Side-chain recognition between a nanobody and ribosomal protein uL11

A lysine on a helix, with flexible-looking loops nearby, marked the site where a nanobody was modelled on the large ribosomal subunit protein uL11 from Mycoplasma. All structures and binding effects described here were computed, and none was measured.

Target sequence: MLFKSANRIAKLELIGGQAKPGPALASLGINMAQFSKDFNEKTSNRQGDRVPVVIEISPSKAFKFQLKTTPTSDLLKKAAGIEKGATNPKGEVVATLPYSKVVEIAQYKLEDSNTDNLDSMISMVMGTARQMGLKIEDKP

Starting nanobody: EVQLVESGGGLVQAGESLRLSCAASGSISILLSMGWYRQPPGKQREGVAAIGSGGSTNYAESVKGRFAISKANAKNTVYLQMNSLRPEDTAVYYCKVDTIYNAYWGQGTQVTVSS

Structure prediction before any mutation:
């Protein structure tokens, strides 16, 4: 009893609605069919989106999982209308977003965060946007 | 819940134009972008055009200069003007709406371009 096994934590990014048994899930030792079914049901409204998931696995191989919010870079890509691709390495402006959209994204990301400081989250979102070559219109 | 209603598909001859529209209805949360995808016969669904929150547009290379995406924000409606259509543009065209929480897809509208 002093040597109780701790649950394992696994972090994956899966495509919403499209999880299936495969090497990533096999390495966890869980019931892959059950996980895939449960994940696909819970992500039916996020079809095709990249979904971060945190899986807690007991020593008996029972599992629980929590879906995380969409990564900031993916939200910014969607808001900019940019197709999938890397940031432009030449620093060219690839799209422009209103500042209000940055605030809305930051407010959403606070729900995953250990902080409730909106200004800090806005700064983080702005930093990601700059790395991607996005221009943000001025604060009103 | 958001519902998407697509319209404007049909059968046309090469070189002609079509205009697709997609109206989003229901409780729309924070809107990120709207766009069009297509699935040619026997092929995987591919992106065609997207329009972002700031009005920036993006196009697949194969449709640049021929297709134009636009939106009517007051109506939550996105349009695709398809000019100089070619037989290879034949596909089922799908509207996609991304909100901050969810992605929504339309049912698809068939576009057939005969030579």
């Amino acid at each position: 009893m002093l040597f109780k096994s701790a649950n394992r934590i696994a972090k994956l990014e899966l495509i919403g609605g499209q999880a299936k048994p495969g090497p990533a899930l096999a390495s966890l030792g869980i019931n892959m069919a059950q996980f895939s079914k449960d994940f696909n049901e819970k992500t039916s409204n996020r079809q095709g989106d990249r979904v971060p998931v945190v899986i807690e696995i007991s020593p008996s191989k029972a599992f629980k999982f929590q879906l995380k919010t969409t990564p900031t870079s993916d939200l910014l890509k969607k808001a900019a209308g940019i197709e999938k691709g890397a940031t432009n390495p030449k620093g060219e402006v690839v799209a422009t977003l209103p500042y209000s959209k940055v605030v809305e994204i930051a407010q959403y990301k606070l729900e995953d965060s250990n902080t409730d400081n909106l200004d800090s989250m806005i700064s983080m979102v702005m930093g990601t946007a700059r790395q991607m070559g996005l221009k943000i219109e001025d604060k009103p | 819940e958001v519902q998407l209603v697509e319209s404007g598909g049909g059968l046309v001859q090469a070189g002609e134009s079509l205009r697709l529209s997609c109206a989003a209805s229901g409780s729309i949360s924070i809107l990120l972008s709207m766009g069009w995808y297509r699935q040619p016969p026997g092929k995987q669904r591919e992106g065609v055009a997207a329009i972002g929150s700031g009005g920036s547009t993006n196009y697949a290379e194969s449709v640049k200069g021929r297709f134009a995406i636009s939106k009517a924000n007051a109506k939550n409606t996105v349009y695709l003007q398809m000019n100089s259509l070619r037989p290879e543009d034949t596909a089922v065209y799908y509207c996609k709406v991304d909100t901050i929480y969810n992605a929504y897809w339309g049912q698809g509208t068939q576009v057939t371009v005969s030579s």

Residues are numbered sequentially along each chain, without an antibody numbering scheme. Initially, the nanobody's CDR1 lay against target K78, A79, K101 and E104. CDR2 reached target A79, G81, A95, T96 and K101, while CDR3 spanned target N45, K78, I105 and Y108. Each variant was made from the best design so far, called the parent sequence, and compared with it.

1. S56→D, in CDR2, underperformed in silico. Like serine, aspartate rested on target A95 and hydrogen-bonded to the backbone of target T96, so the local contacts did not explain the decline. Elsewhere, binder N102 lost its hydrogen bond to target N45. The swap was dropped.

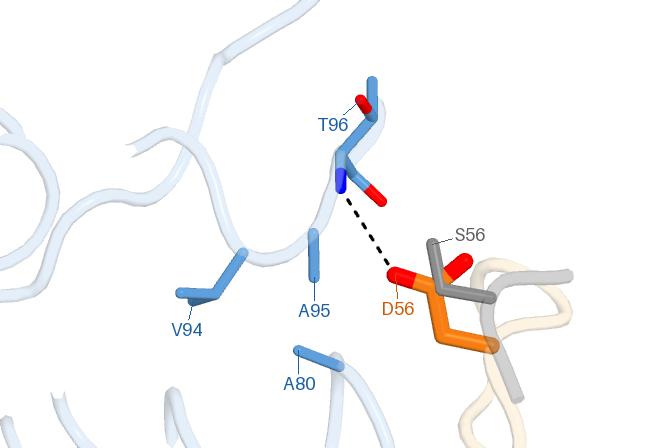
S56→D near target A95 and T96, with the old side chain in gray, the new one in orange and target residues in blue. Here and below, any dashes link polar atoms that lie close in one sampled model; only those that persist from model to model count as bonds in the text.

2. S53→G/D98→T/N102→G was predicted to bind far worse and yielded no reliable complex. In the parent sequence, S53 of CDR2 had formed a backbone hydrogen bond with target A79 and touched target K101. In CDR3, D98 had made a salt bridge with target K78, and N102 a hydrogen bond with target N45. Lost polar groups and the flexibility of two new glycines were both plausible causes.

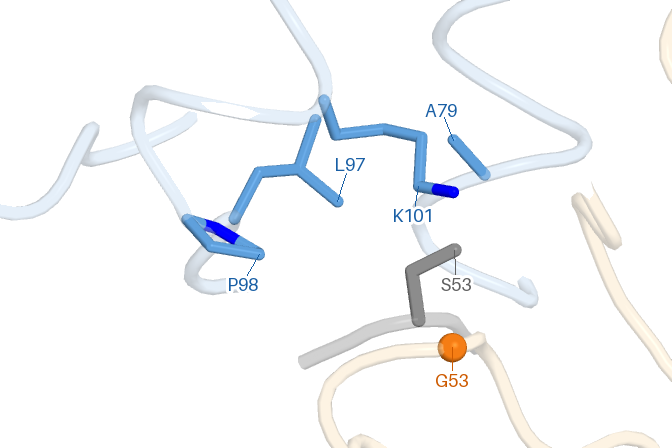
S53→G, superimposed on the parent pose, near target A79, L97, P98 and K101.

3. S53→L sharply decreased predicted affinity, and the nanobody could not be placed with confidence. Serine had sat close enough to target A79 for their backbones to bond, an approach that probably left little room for a branched leucine.

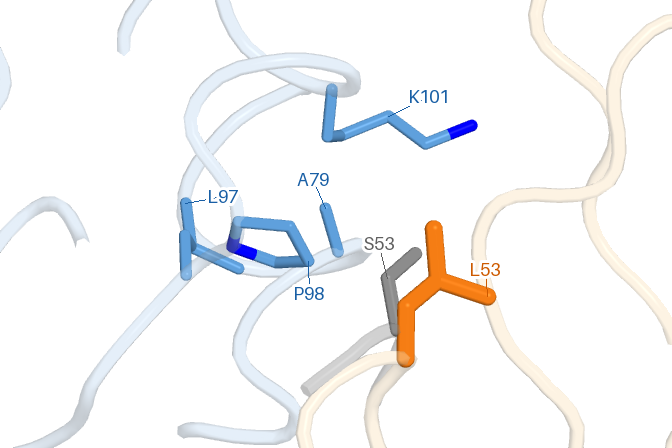
S53→L beside target A79, L97, P98 and K101.

4. L32→K/N102→R was predicted to be severely damaging. No dependable binding geometry emerged. L32 of CDR1 had made nonpolar contact with target K78 and A79, so a positive charge there may have been repelled by the lysine. However, the variant also removed the amide that bonded to target N45, and either swap could have been responsible.

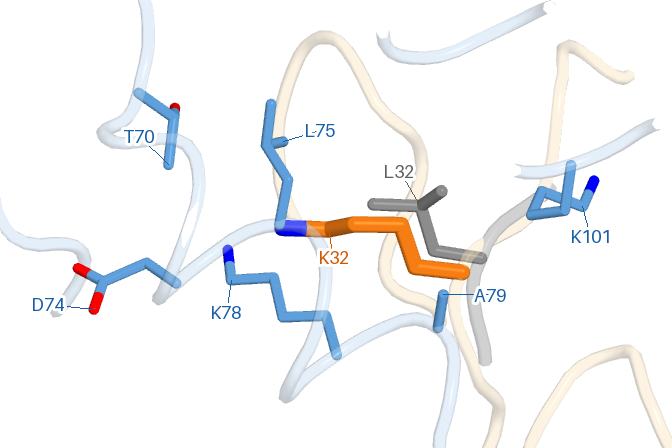
L32→K, overlaid on the parent pose, among target L75, K78, A79 and K101.

5. D98→Q was predicted to bind worse. Aspartate had paired with target K78 while lying near the like charge of target D49. Neutral glutamine escaped that repulsion and still touched K78, but gave up the salt bridge. The nanobody also shifted: its I100 reached target L75, and its N102 lost the hydrogen bond to target N45. The cost may therefore have come from glutamine's length as well as the missing charge.

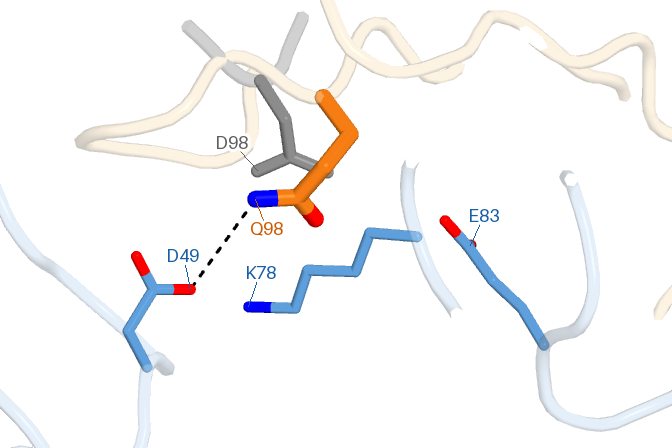
D98→Q with target D49, K78 and E83.

6. S33→L/N102→V was expected to hurt greatly, and its placement was unresolved. S33 of CDR1 had hydrogen-bonded to the backbone of target K78, and binder N102 to target N45. Neither hydrocarbon side chain could supply such a bond, though their separate costs were unknown.

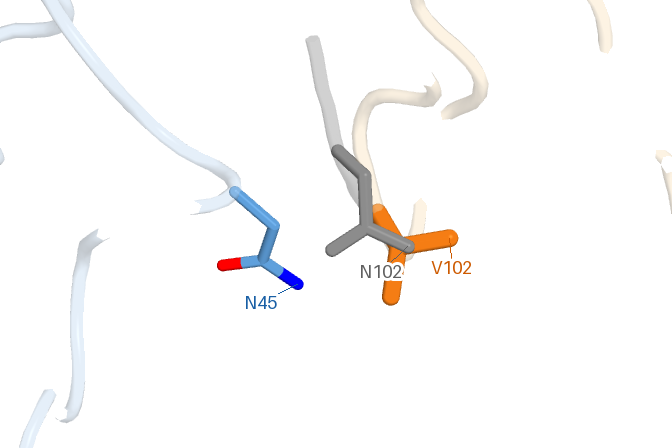
N102→V next to target N45.

7. L31→N/L32→W/N58→A underperformed by a wide margin in silico, without a credible pose. In CDR1, L31 had bonded through its backbone to target K101, and L32 had lain on target K78 and A79. N58 of CDR2 had only grazed target G81 and I82. Tryptophan may have crowded the helix, but it was not tested alone.

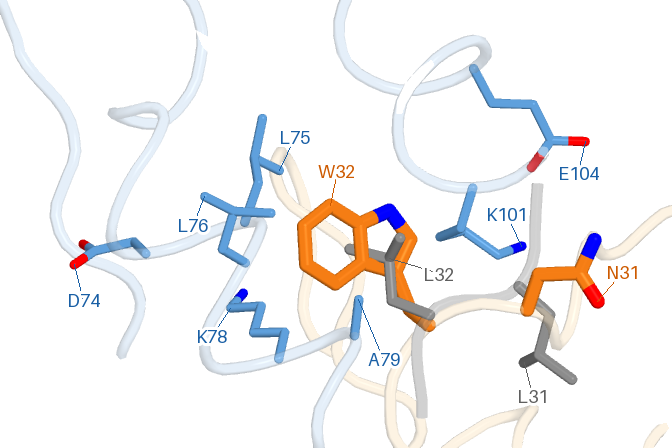
L32→W and L31→N, superimposed on the parent pose, near target L75, K78, A79, K101 and E104.

8. For S53→Q/G54→H/A103→R, predicted affinity fell steeply. The complex was too uncertain to yield contacts. Binder S53 had fitted against target A79 and K101, with its neighbour G54 skimming target A79 and T96 to P98. A103 of CDR3 had brushed target N45, Q47 and D49. All three swaps added bulk, and crowding at position 53 would have been consistent with variant 3.

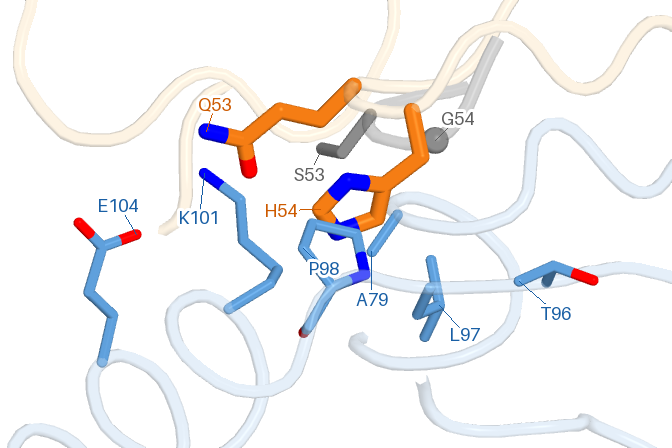
S53→Q and G54→H, overlaid on the parent pose, near target A79, T96, P98 and K101.

9. Y101→F, in CDR3, was predicted to be highly damaging and left no trustworthy pose. The tyrosine had leaned on target Y108, and phenylalanine removed only its hydroxyl. That contact did not account for so large an effect, although a need for a polar tip was possible.

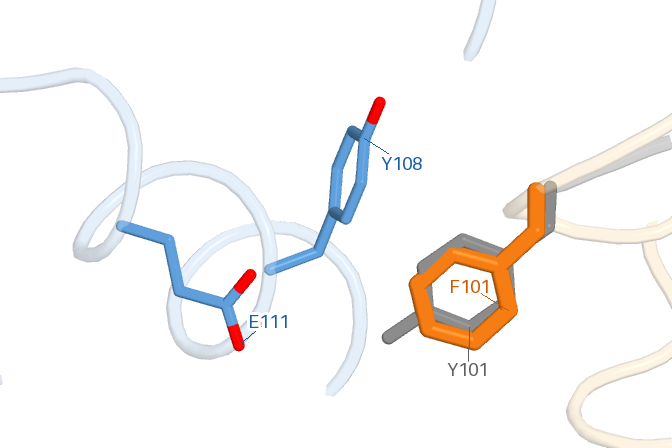
Y101→F beside target Y108 and E111.

10. I30→N/G52→V was predicted to be tolerated, with essentially no change. In CDR1, asparagine nearly lost the contact that isoleucine had made with target E104, which binder I100 now reached. In CDR2, valine pressed on target A79 and A80, where glycine had scarcely made contact. Meanwhile, binder A50 left target G81, and binder S53 lost its hold on target A79 and K101. Gains and losses apparently cancelled, and the parent sequence was kept.

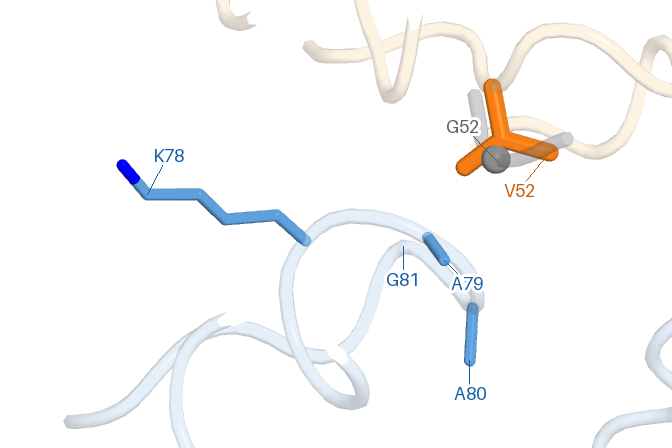
G52→V against target K78, A79, A80 and G81.

11. I30→V/A103→N outperformed the parent sequence in silico. Valine preserved the contact with target E104. Where alanine had hardly engaged the target, N103 made a backbone-to-backbone hydrogen bond with N45, lay against R46, and hydrogen-bonded to D49 and the backbone of Q47. An amide both donates and accepts hydrogen bonds, which suits such a polar patch. It was the likelier source of the gain, though not isolated, and both swaps were carried forward.

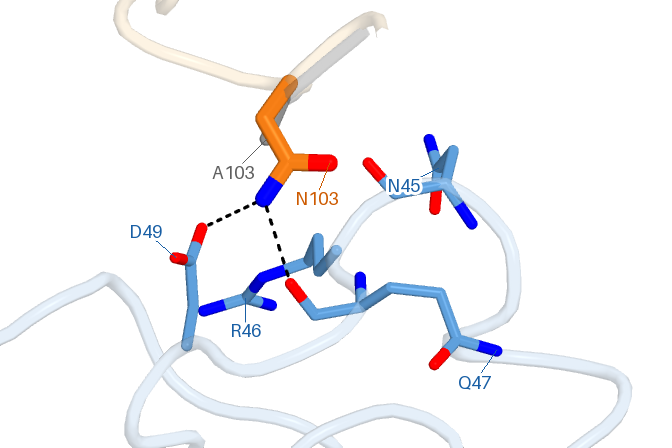
A103→N with target N45, R46, Q47 and D49.

12. L31→I/L32→M/Y101→W decreased predicted affinity. I31 kept the backbone bond to target K101, and W101 stayed on target Y108. M32 extended leucine's contacts with target K78 and A79 to L75, K101 and I105. Like-charge approaches also disappeared, between binder K96 and target K78 and between binder D98 and target D49. These seemingly favorable changes left the decline unexplained, and the variant was set aside.

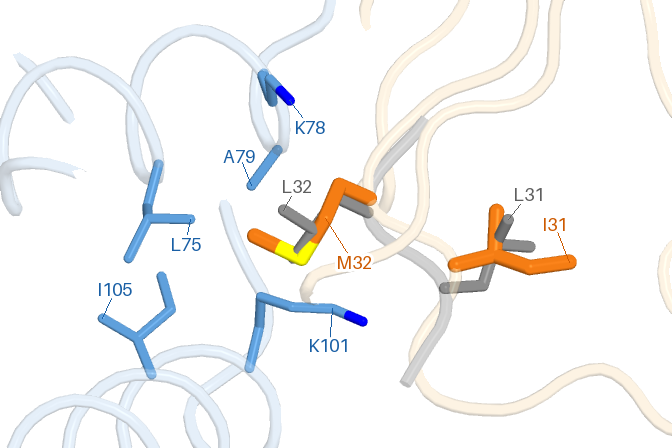
L32→M and L31→I near target L75, K78, A79, K101 and I105.

13. L32→Y/A50→S was predicted to bind much worse, with no convincing docked arrangement. Binder L32 had rested on target K78 and A79, and A50 of CDR2 on target G81. As with tryptophan, a rigid ring at position 32 may have fitted poorly, but the new hydroxyl at position 50 could also have contributed.

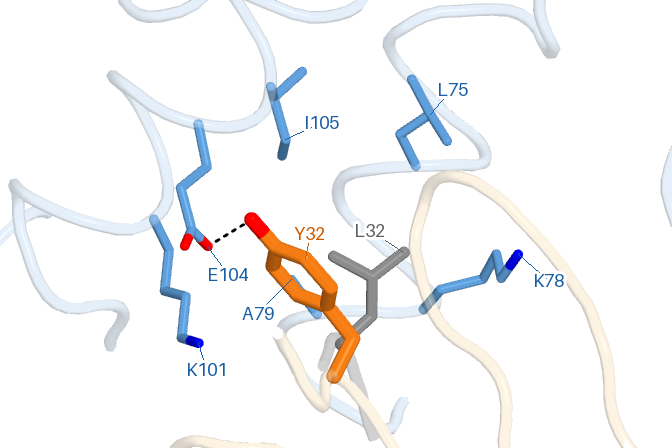
L32→Y among target L75, K78, A79, K101 and I105.

14. Y101→K increased predicted affinity. The new lysine lay on target Y108 as tyrosine had, and binder L32 gained contact with target L75. An aromatic ring was evidently unnecessary. Lysine offers a flexible hydrocarbon stem and a charged tip that might suit a surface bearing target E111, although no salt bridge appeared. This variant became the parent sequence.

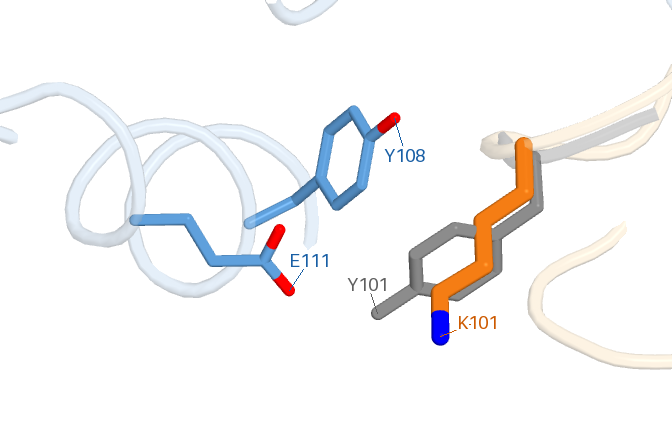
Y101→K beside target Y108 and E111.

15. L32→M/S56→D/D98→N was predicted to be advantageous. Methionine added target K101 and I105 to leucine's contacts with L75, K78 and A79, while D56 kept serine's contacts with target A95 and T96. N98 still touched target K78, shedding both the salt bridge and the repulsion from target D49. Binder T99, through its backbone, and N103 gained hydrogen bonds to K78, perhaps compensating for the bridge. Binder K96 no longer lay close to K78, and N103 left target R46. All three swaps were kept, and none could be credited alone. S56→D and L32→M had both appeared in weaker variants, suggesting that context mattered.

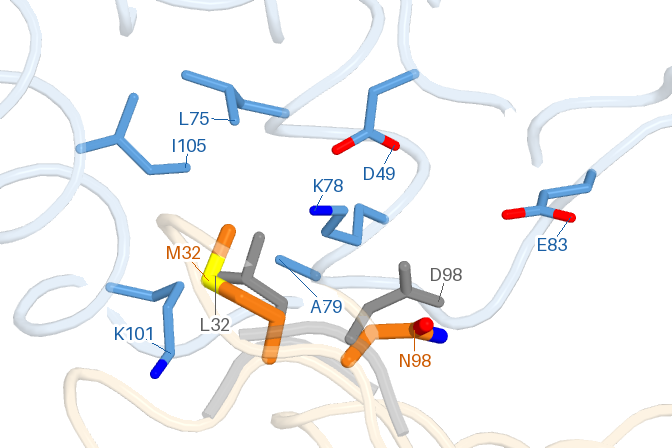
L32→M and D98→N with target D49, L75, K78, A79, K101 and I105.

Variant 15 was the best overall, carrying I30→V/L32→M/S56→D/D98→N/Y101→K/A103→N. It had a confidently modelled interface and was predicted to bind far better than the starting nanobody.

Final nanobody: EVQLVESGGGLVQAGESLRLSCAASGSISVLMSMGWYRQPPGKQREGVAAIGSGGDTNYAESVKGRFAISKANAKNTVYLQMNSLRPEDTAVYYCKVNTIKNNYWGQGTQVTVSS

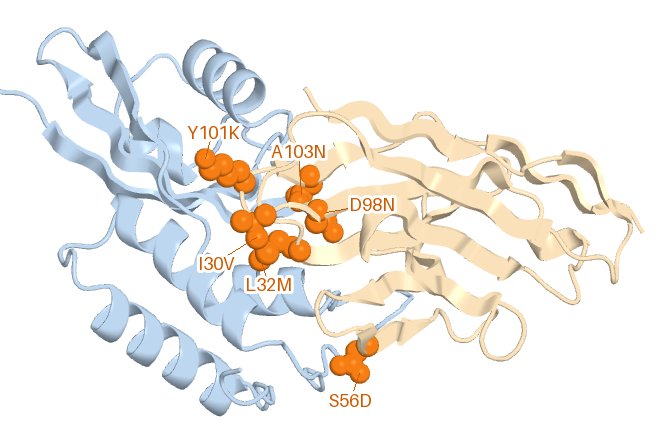
The final complex, with the target in pale blue, the nanobody in pale orange and side chains that differ from the start as orange spheres.

Overall, the predictions favored surrounding target K78 with hydrogen bonds from binder S33, T99 and N103, and a salt bridge to it proved dispensable in that setting. They favored a flexible, nonpolar side chain at binder position 32, among target L75, A79 and I105, with aliphatic residues at 30 and 100 against target E104, I105 and Y108. Small serine suited position 53 beside target A79, lysine suited 101 on target Y108, and asparagines suited 102 and 103 along the polar stretch from target N45 to D49. At the periphery, binder D56 bonded to target T96, N58 to target G81 and T87, and K96 paired with target E83.

The single swaps that the predictions argued against most strongly were leucine at binder position 53 and phenylalanine at 101. Rings or a positive charge at 32 and replacement of N102 also merited caution, although those were seen only in combination with other swaps.